Nanobody substitutions against a Flavobacterium aquatile DUF6265 protein

The nanobody covers a patch of strands and neighbouring loops on the DUF6265 domain-containing protein of Flavobacterium aquatile, where aromatic and aliphatic side chains lie among charged ones. All structures and binding effects here are predictions, and experiments might show otherwise.

Target sequence: MFILFSILQSCKNKSQIEEANWFIGDWENASDEGSFREIWTKKNDSVYSGLSIVVIEQDTVFYENVSLEQKNDSVFYNVSVKGQNKDQAVSFYLTSSDNDKLVFENPNHDYPSKITYSKVSKDSIVAEIFGLKDGKKITESFPMSRKQ

Starting binder: QVQLVESGGGSVQAGGSLRLSCAASGRTSSLSAMAWFRQAPGKERENVAVIALRQDNTYYAESVKGRFTISRDNAKNTVYLQMNSLKPEDTAVYYCAAILNPRSYILRADKYNYWGQGTQVTVSS

Numbering is sequential along each chain, with no antibody scheme applied. All substitutions are in the binder, and each mutant is compared with the working design, the best so far.

1. Problem: What does R54I do in CDR2? Solution: It brings a large predicted loss. The arginine rests against target V81, whereas the mutant cannot be placed reliably. A hydrophobic side chain alone seems insufficient here, and arginine's reach or charge may matter. R54 stays.

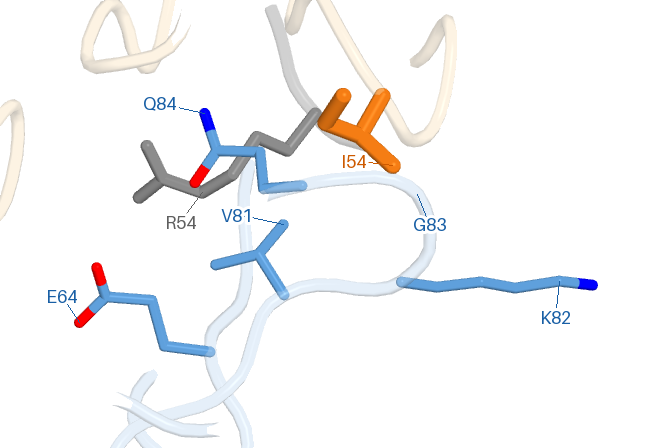
R54I near target E64, V81 and K82, with the old side chain gray, the new one orange and target residues blue. These views use one predicted model apiece and draw its polar contacts as dashes; the text counts only contacts that most of the models share.

2. Problem: How does N113D in CDR3 fare? Solution: It is predicted to be helpful. Asparagine already lies against target K133, and aspartate keeps that contact while adding a salt bridge. Complementary charge at nearly the same size probably explains the gain. N113D enters the working design.

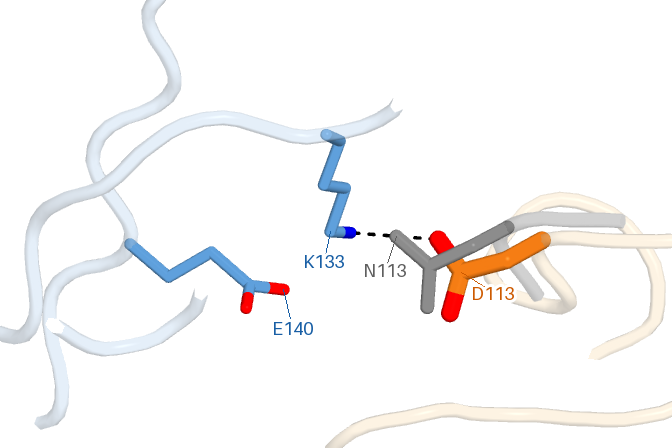
N113D with target K133 and E140.

3. Problem: What follows from Y105D+L107I+Y114R in CDR3? Solution: The predicted loss is large, and all three are dropped. Beforehand, binder Y105 has no steady partner, L107 touches target I56, and Y114 hydrogen-bonds to target D134. The mutant has no dependable binding arrangement, and no single substitution can be blamed.

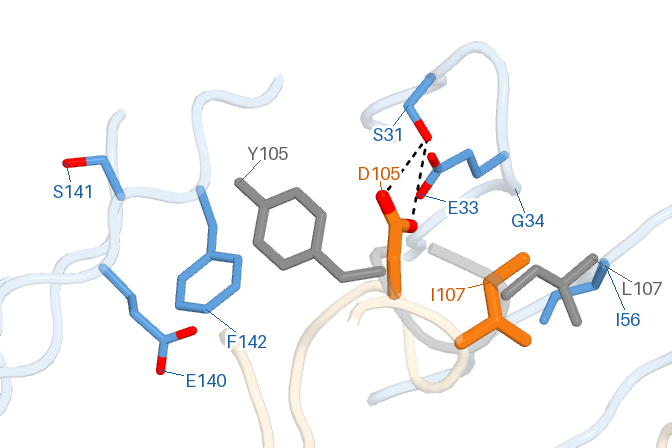
Y105D and L107I near target E33, G34 and I56.

4. Problem: What if Q55N shortens a CDR2 side chain? Solution: This is a predicted gain, and it is kept. Asparagine retains the packing and backbone hydrogen bond with target Y63 but gives up target F62 and V81. Elsewhere, binder R54 gains a salt bridge to target E64, binder S30 bonds to the backbone of target Y111, and binder A33 meets target F62, while binder N57 and Y59 lose contacts. The shorter amide may let neighbouring residues settle more favorably.

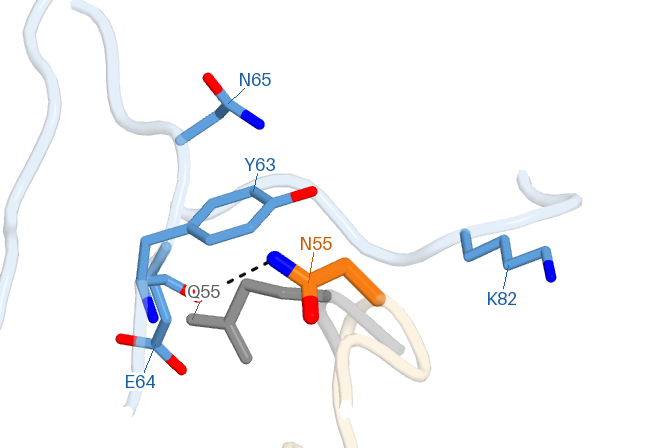
Q55N near target Y63, E64 and K82, with the old binder laid onto the new pose.

5. Problem: What happens when Y105F removes a CDR3 hydroxyl? Solution: It is predicted to be very harmful, so Y105 stays. The ring's contact moves from target E33 to G34, and binder S104 leaves target S35, although binder R103 gains polar contacts. The hydroxyl may help seat the loop beside this polar turn.

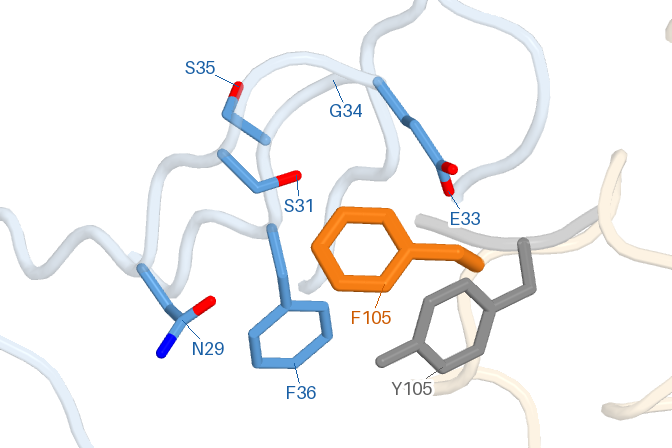
Y105F with target E33, G34 and S35.

6. Problem: How does P102A affect CDR3? Solution: A large predicted loss results, and proline stays. Both residues touch target F62, so that contact does not explain it. Binder R103 gains polar partners, but binder S30 loses its bond to target Y111 and binder S104 leaves target S35, suggesting an indirect effect on loop placement.

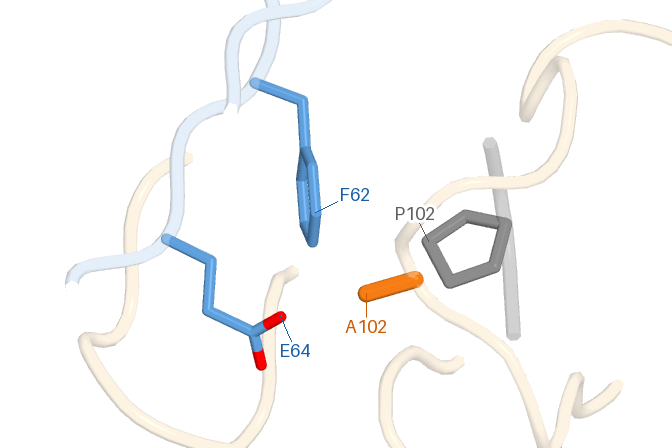
P102A near target F62 and E64, with the old binder overlaid on the new pose.

7. Problem: What comes of R103L in CDR3? Solution: The mutant shows a large predicted loss and is discarded. Arginine lies against target F142, while the leucine mutant finds no convincing placement. That contact alone does not explain why, since leucine could also pack against a ring.

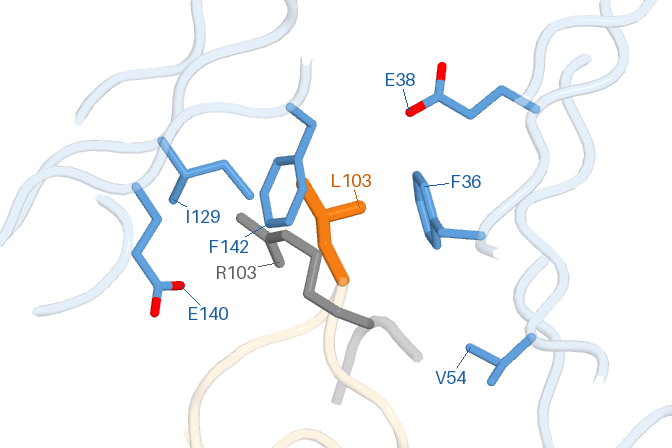
R103L with target F36, E38 and F142.

8. Problem: What does the longer side chain of S104Q do in CDR3? Solution: It gives a predicted gain and joins the working design. Glutamine keeps serine's contacts with target G34 and S35 and adds a hydrogen bond to target N29, so its reach probably helps. Binder Q1 also gains packing against target D134.

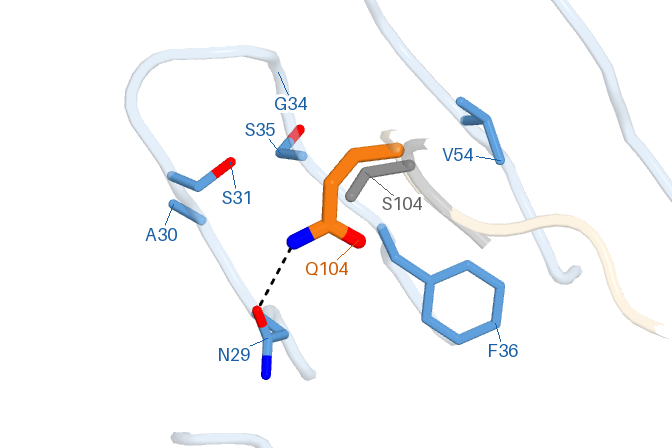
S104Q beside target N29, G34 and S35.

9. Problem: What does P102A do in this updated CDR3? Solution: It is predicted to be harmless, but offers no advantage and is not kept. Alanine still touches target F62, while binder R103 trades packing against target F36 for a salt bridge to target E140. Only S104Q distinguishes this mutant from the earlier P102A, so glutamine's added anchor may make proline's rigidity dispensable.

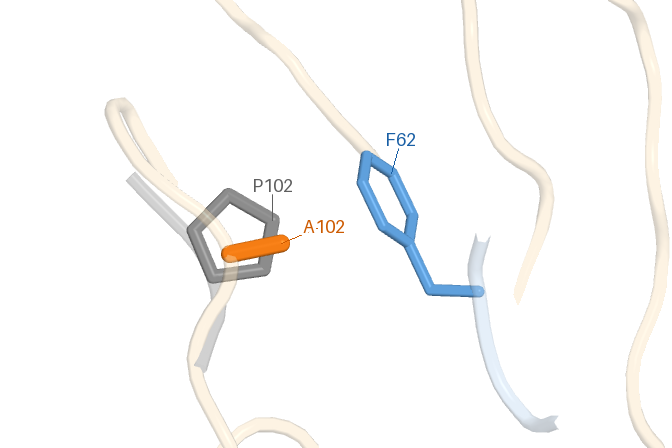
P102A beside target F62.

10. Problem: How does N101S in CDR3 compare? Solution: Predicted binding is essentially unchanged, and N101 stays. Asparagine packs against target Y111, E140 and F142 and hydrogen-bonds to E140. Serine loses the packing but bonds to both target Y111 and E140, apparently an even trade.

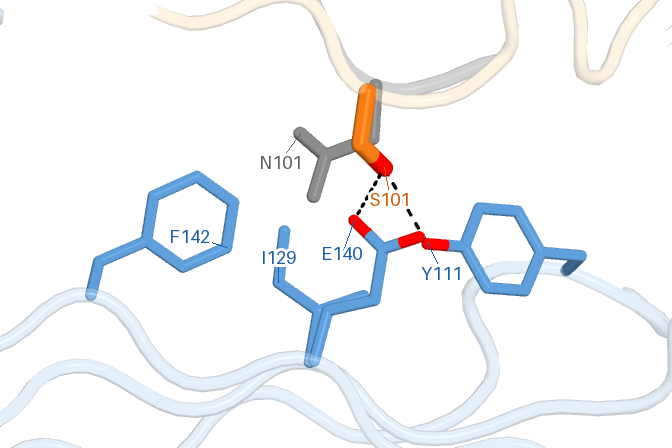
N101S with target Y111, E140 and F142.

11. Problem: What does D56Q+N101D+R103Y do across CDR2 and CDR3? Solution: It is predicted to be very harmful and is dropped. Binder position 56 remains peripheral. The new aspartate forms a salt bridge with target K133 but sits near the like charge of target E140. The tyrosine keeps target F36, leaves F142 and spreads across S52, I53, V54, F62 and E64, and the whole binder shifts. Repulsion or bulk could be responsible, but neither is isolated.

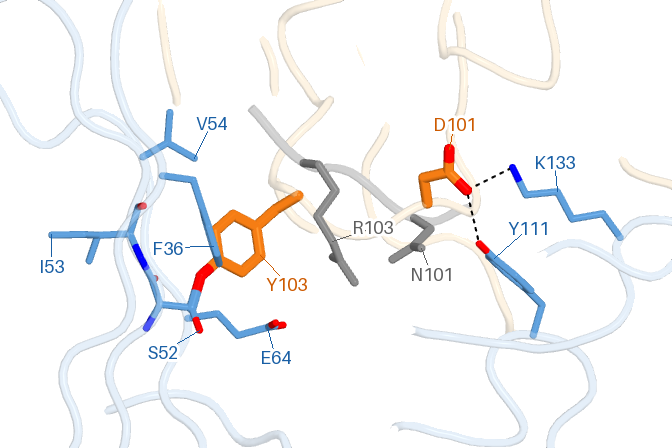
N101D and R103Y near target F36, S52, Y111 and K133, with the old binder laid onto the new pose.

12. Problem: What about S29T+S32N+L107P in CDR1 and CDR3? Solution: A large predicted loss rules it out. In the working design, S29 has no steady contact, S32 grazes target F62 and E64, and L107 rests on target I56 and V61. The mutant yields no trustworthy complex. Proline may remove hydrophobic packing or distort the loop, though the other substitutions could contribute.

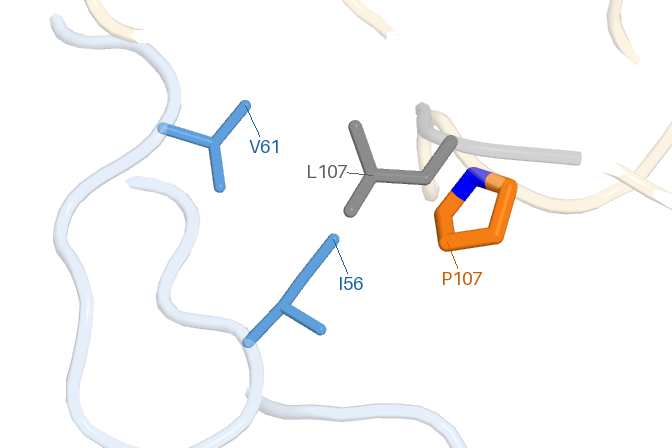
L107P with target I56 and V61.

13. Problem: What is the effect of Y59H in CDR2? Solution: It is predicted to be strongly harmful, so Y59 remains. Tyrosine lies against target D59 and V61, whereas histidine touches target I56 and E57 and hydrogen-bonds to D59. Binder N57 switches from target Y63 to T60 and V61, and binder S30 loses its bond to target Y111. The larger ring may hold the loops in a better position.

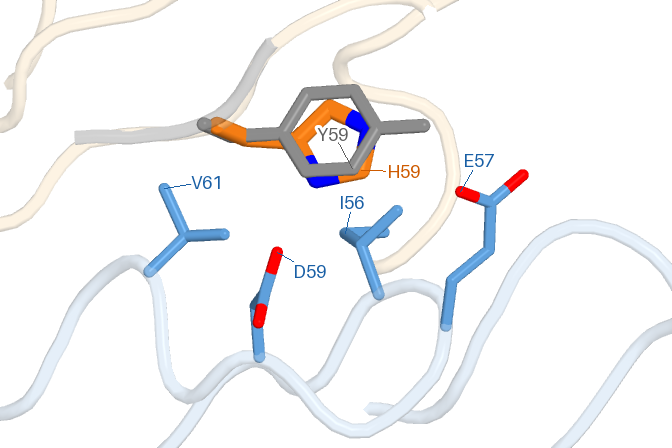
Y59H near target I56, E57, D59 and V61, with the old binder overlaid on the new pose.

14. Problem: What happens when N101S+P102A+R103S shrinks three adjacent CDR3 residues? Solution: The combination is a predicted gain, and all three are kept. Binder S101 hydrogen-bonds to target Y111, and A102 still touches target F62. Binder S103 only brushes target F36, V54 and F142, while binder D56 gains a salt bridge to target K82. Smaller residues may ease the fit. The first two substitutions are neutral singly, but R103S is untested alone, so the credit belongs to the set.

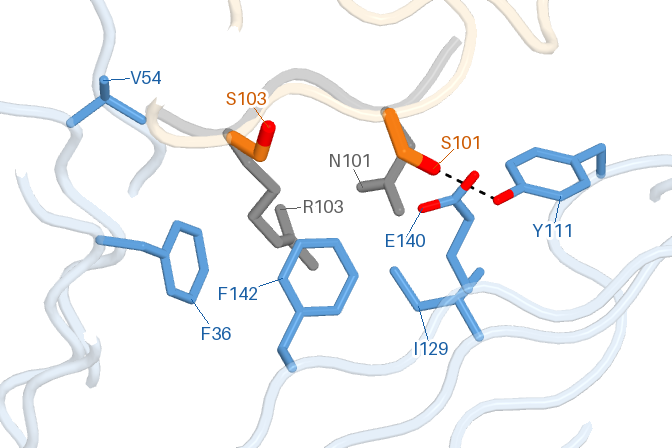
N101S and R103S with target F36, V54, Y111 and F142.

15. Problem: How does Y114S in CDR3 fare? Solution: It produces a predicted loss, and Y114 stays. Tyrosine packs against and hydrogen-bonds to target D134, while serine has no steady contact, probably because it is too short. A new bond from binder S101 to target E140 apparently does not compensate.

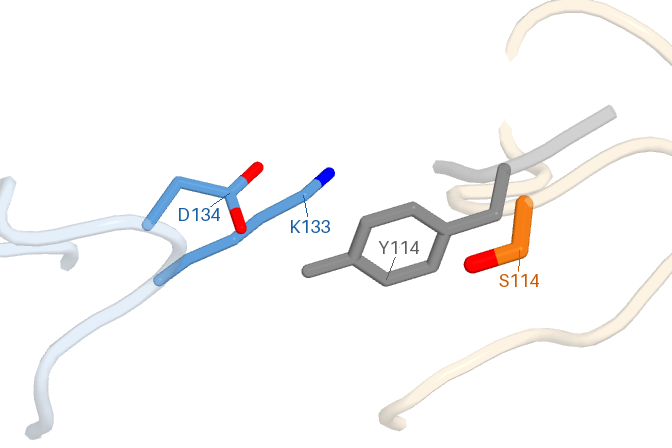
Y114S beside target K133 and D134.

16. Problem: What does the added charge of L100E do in CDR3? Solution: It is predicted to be harmful, and L100 stays. Leucine touches target Y111 and K133, but glutamate keeps only Y111 and forms no salt bridge. Binder S101 and Y114 lose their bonds to target Y111 and D134, respectively. The ring and lysine's hydrocarbon stem seem to prefer a nonpolar neighbour.

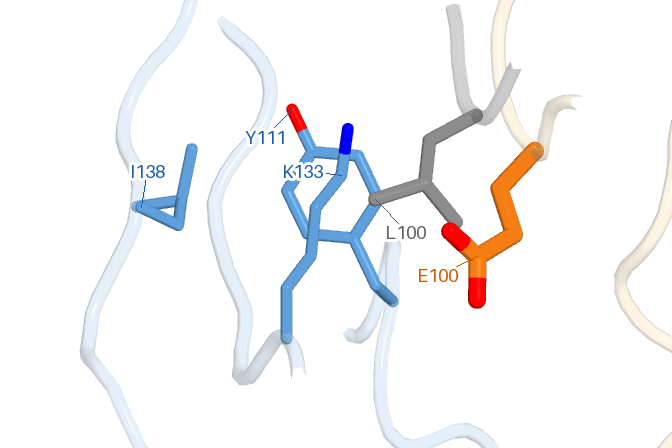
L100E with target Y111, K133 and I138.

The best design overall is mutant 14, which carries Q55N+N101S+P102A+R103S+S104Q+N113D. It shows a large predicted gain over the start, with a confidently modelled interface.

Final binder: QVQLVESGGGSVQAGGSLRLSCAASGRTSSLSAMAWFRQAPGKERENVAVIALRNDNTYYAESVKGRFTISRDNAKNTVYLQMNSLKPEDTAVYYCAAILSASQYILRADKYDYWGQGTQVTVSS

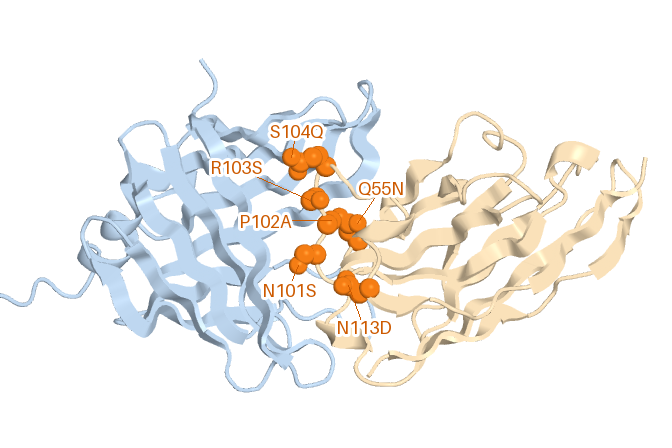
The final complex, with the target pale blue, the binder pale orange and side chains that differ from the start as orange spheres.

Against this target, the predictions favor a nonpolar centre. Binder A33, A52, A102, I106 and L107 cover target I56, V61 and F62, while binder L100 meets target Y111. Around it, they favor matched charges, with binder D113 facing target K133 and binder R54 facing target E64. They also favor amides of suitable length: a short one at binder 55 for the backbone of target Y63, and a longer one at binder 104 for target N29. Tyrosines suit binder positions 59, 105 and 114, and small residues suit 101 to 103 as a set alongside Q104.

The predictions argue against isoleucine at binder 54, leucine at 103, glutamate at 100, trimming those tyrosines, and replacing P102 with alanine while position 104 is still serine.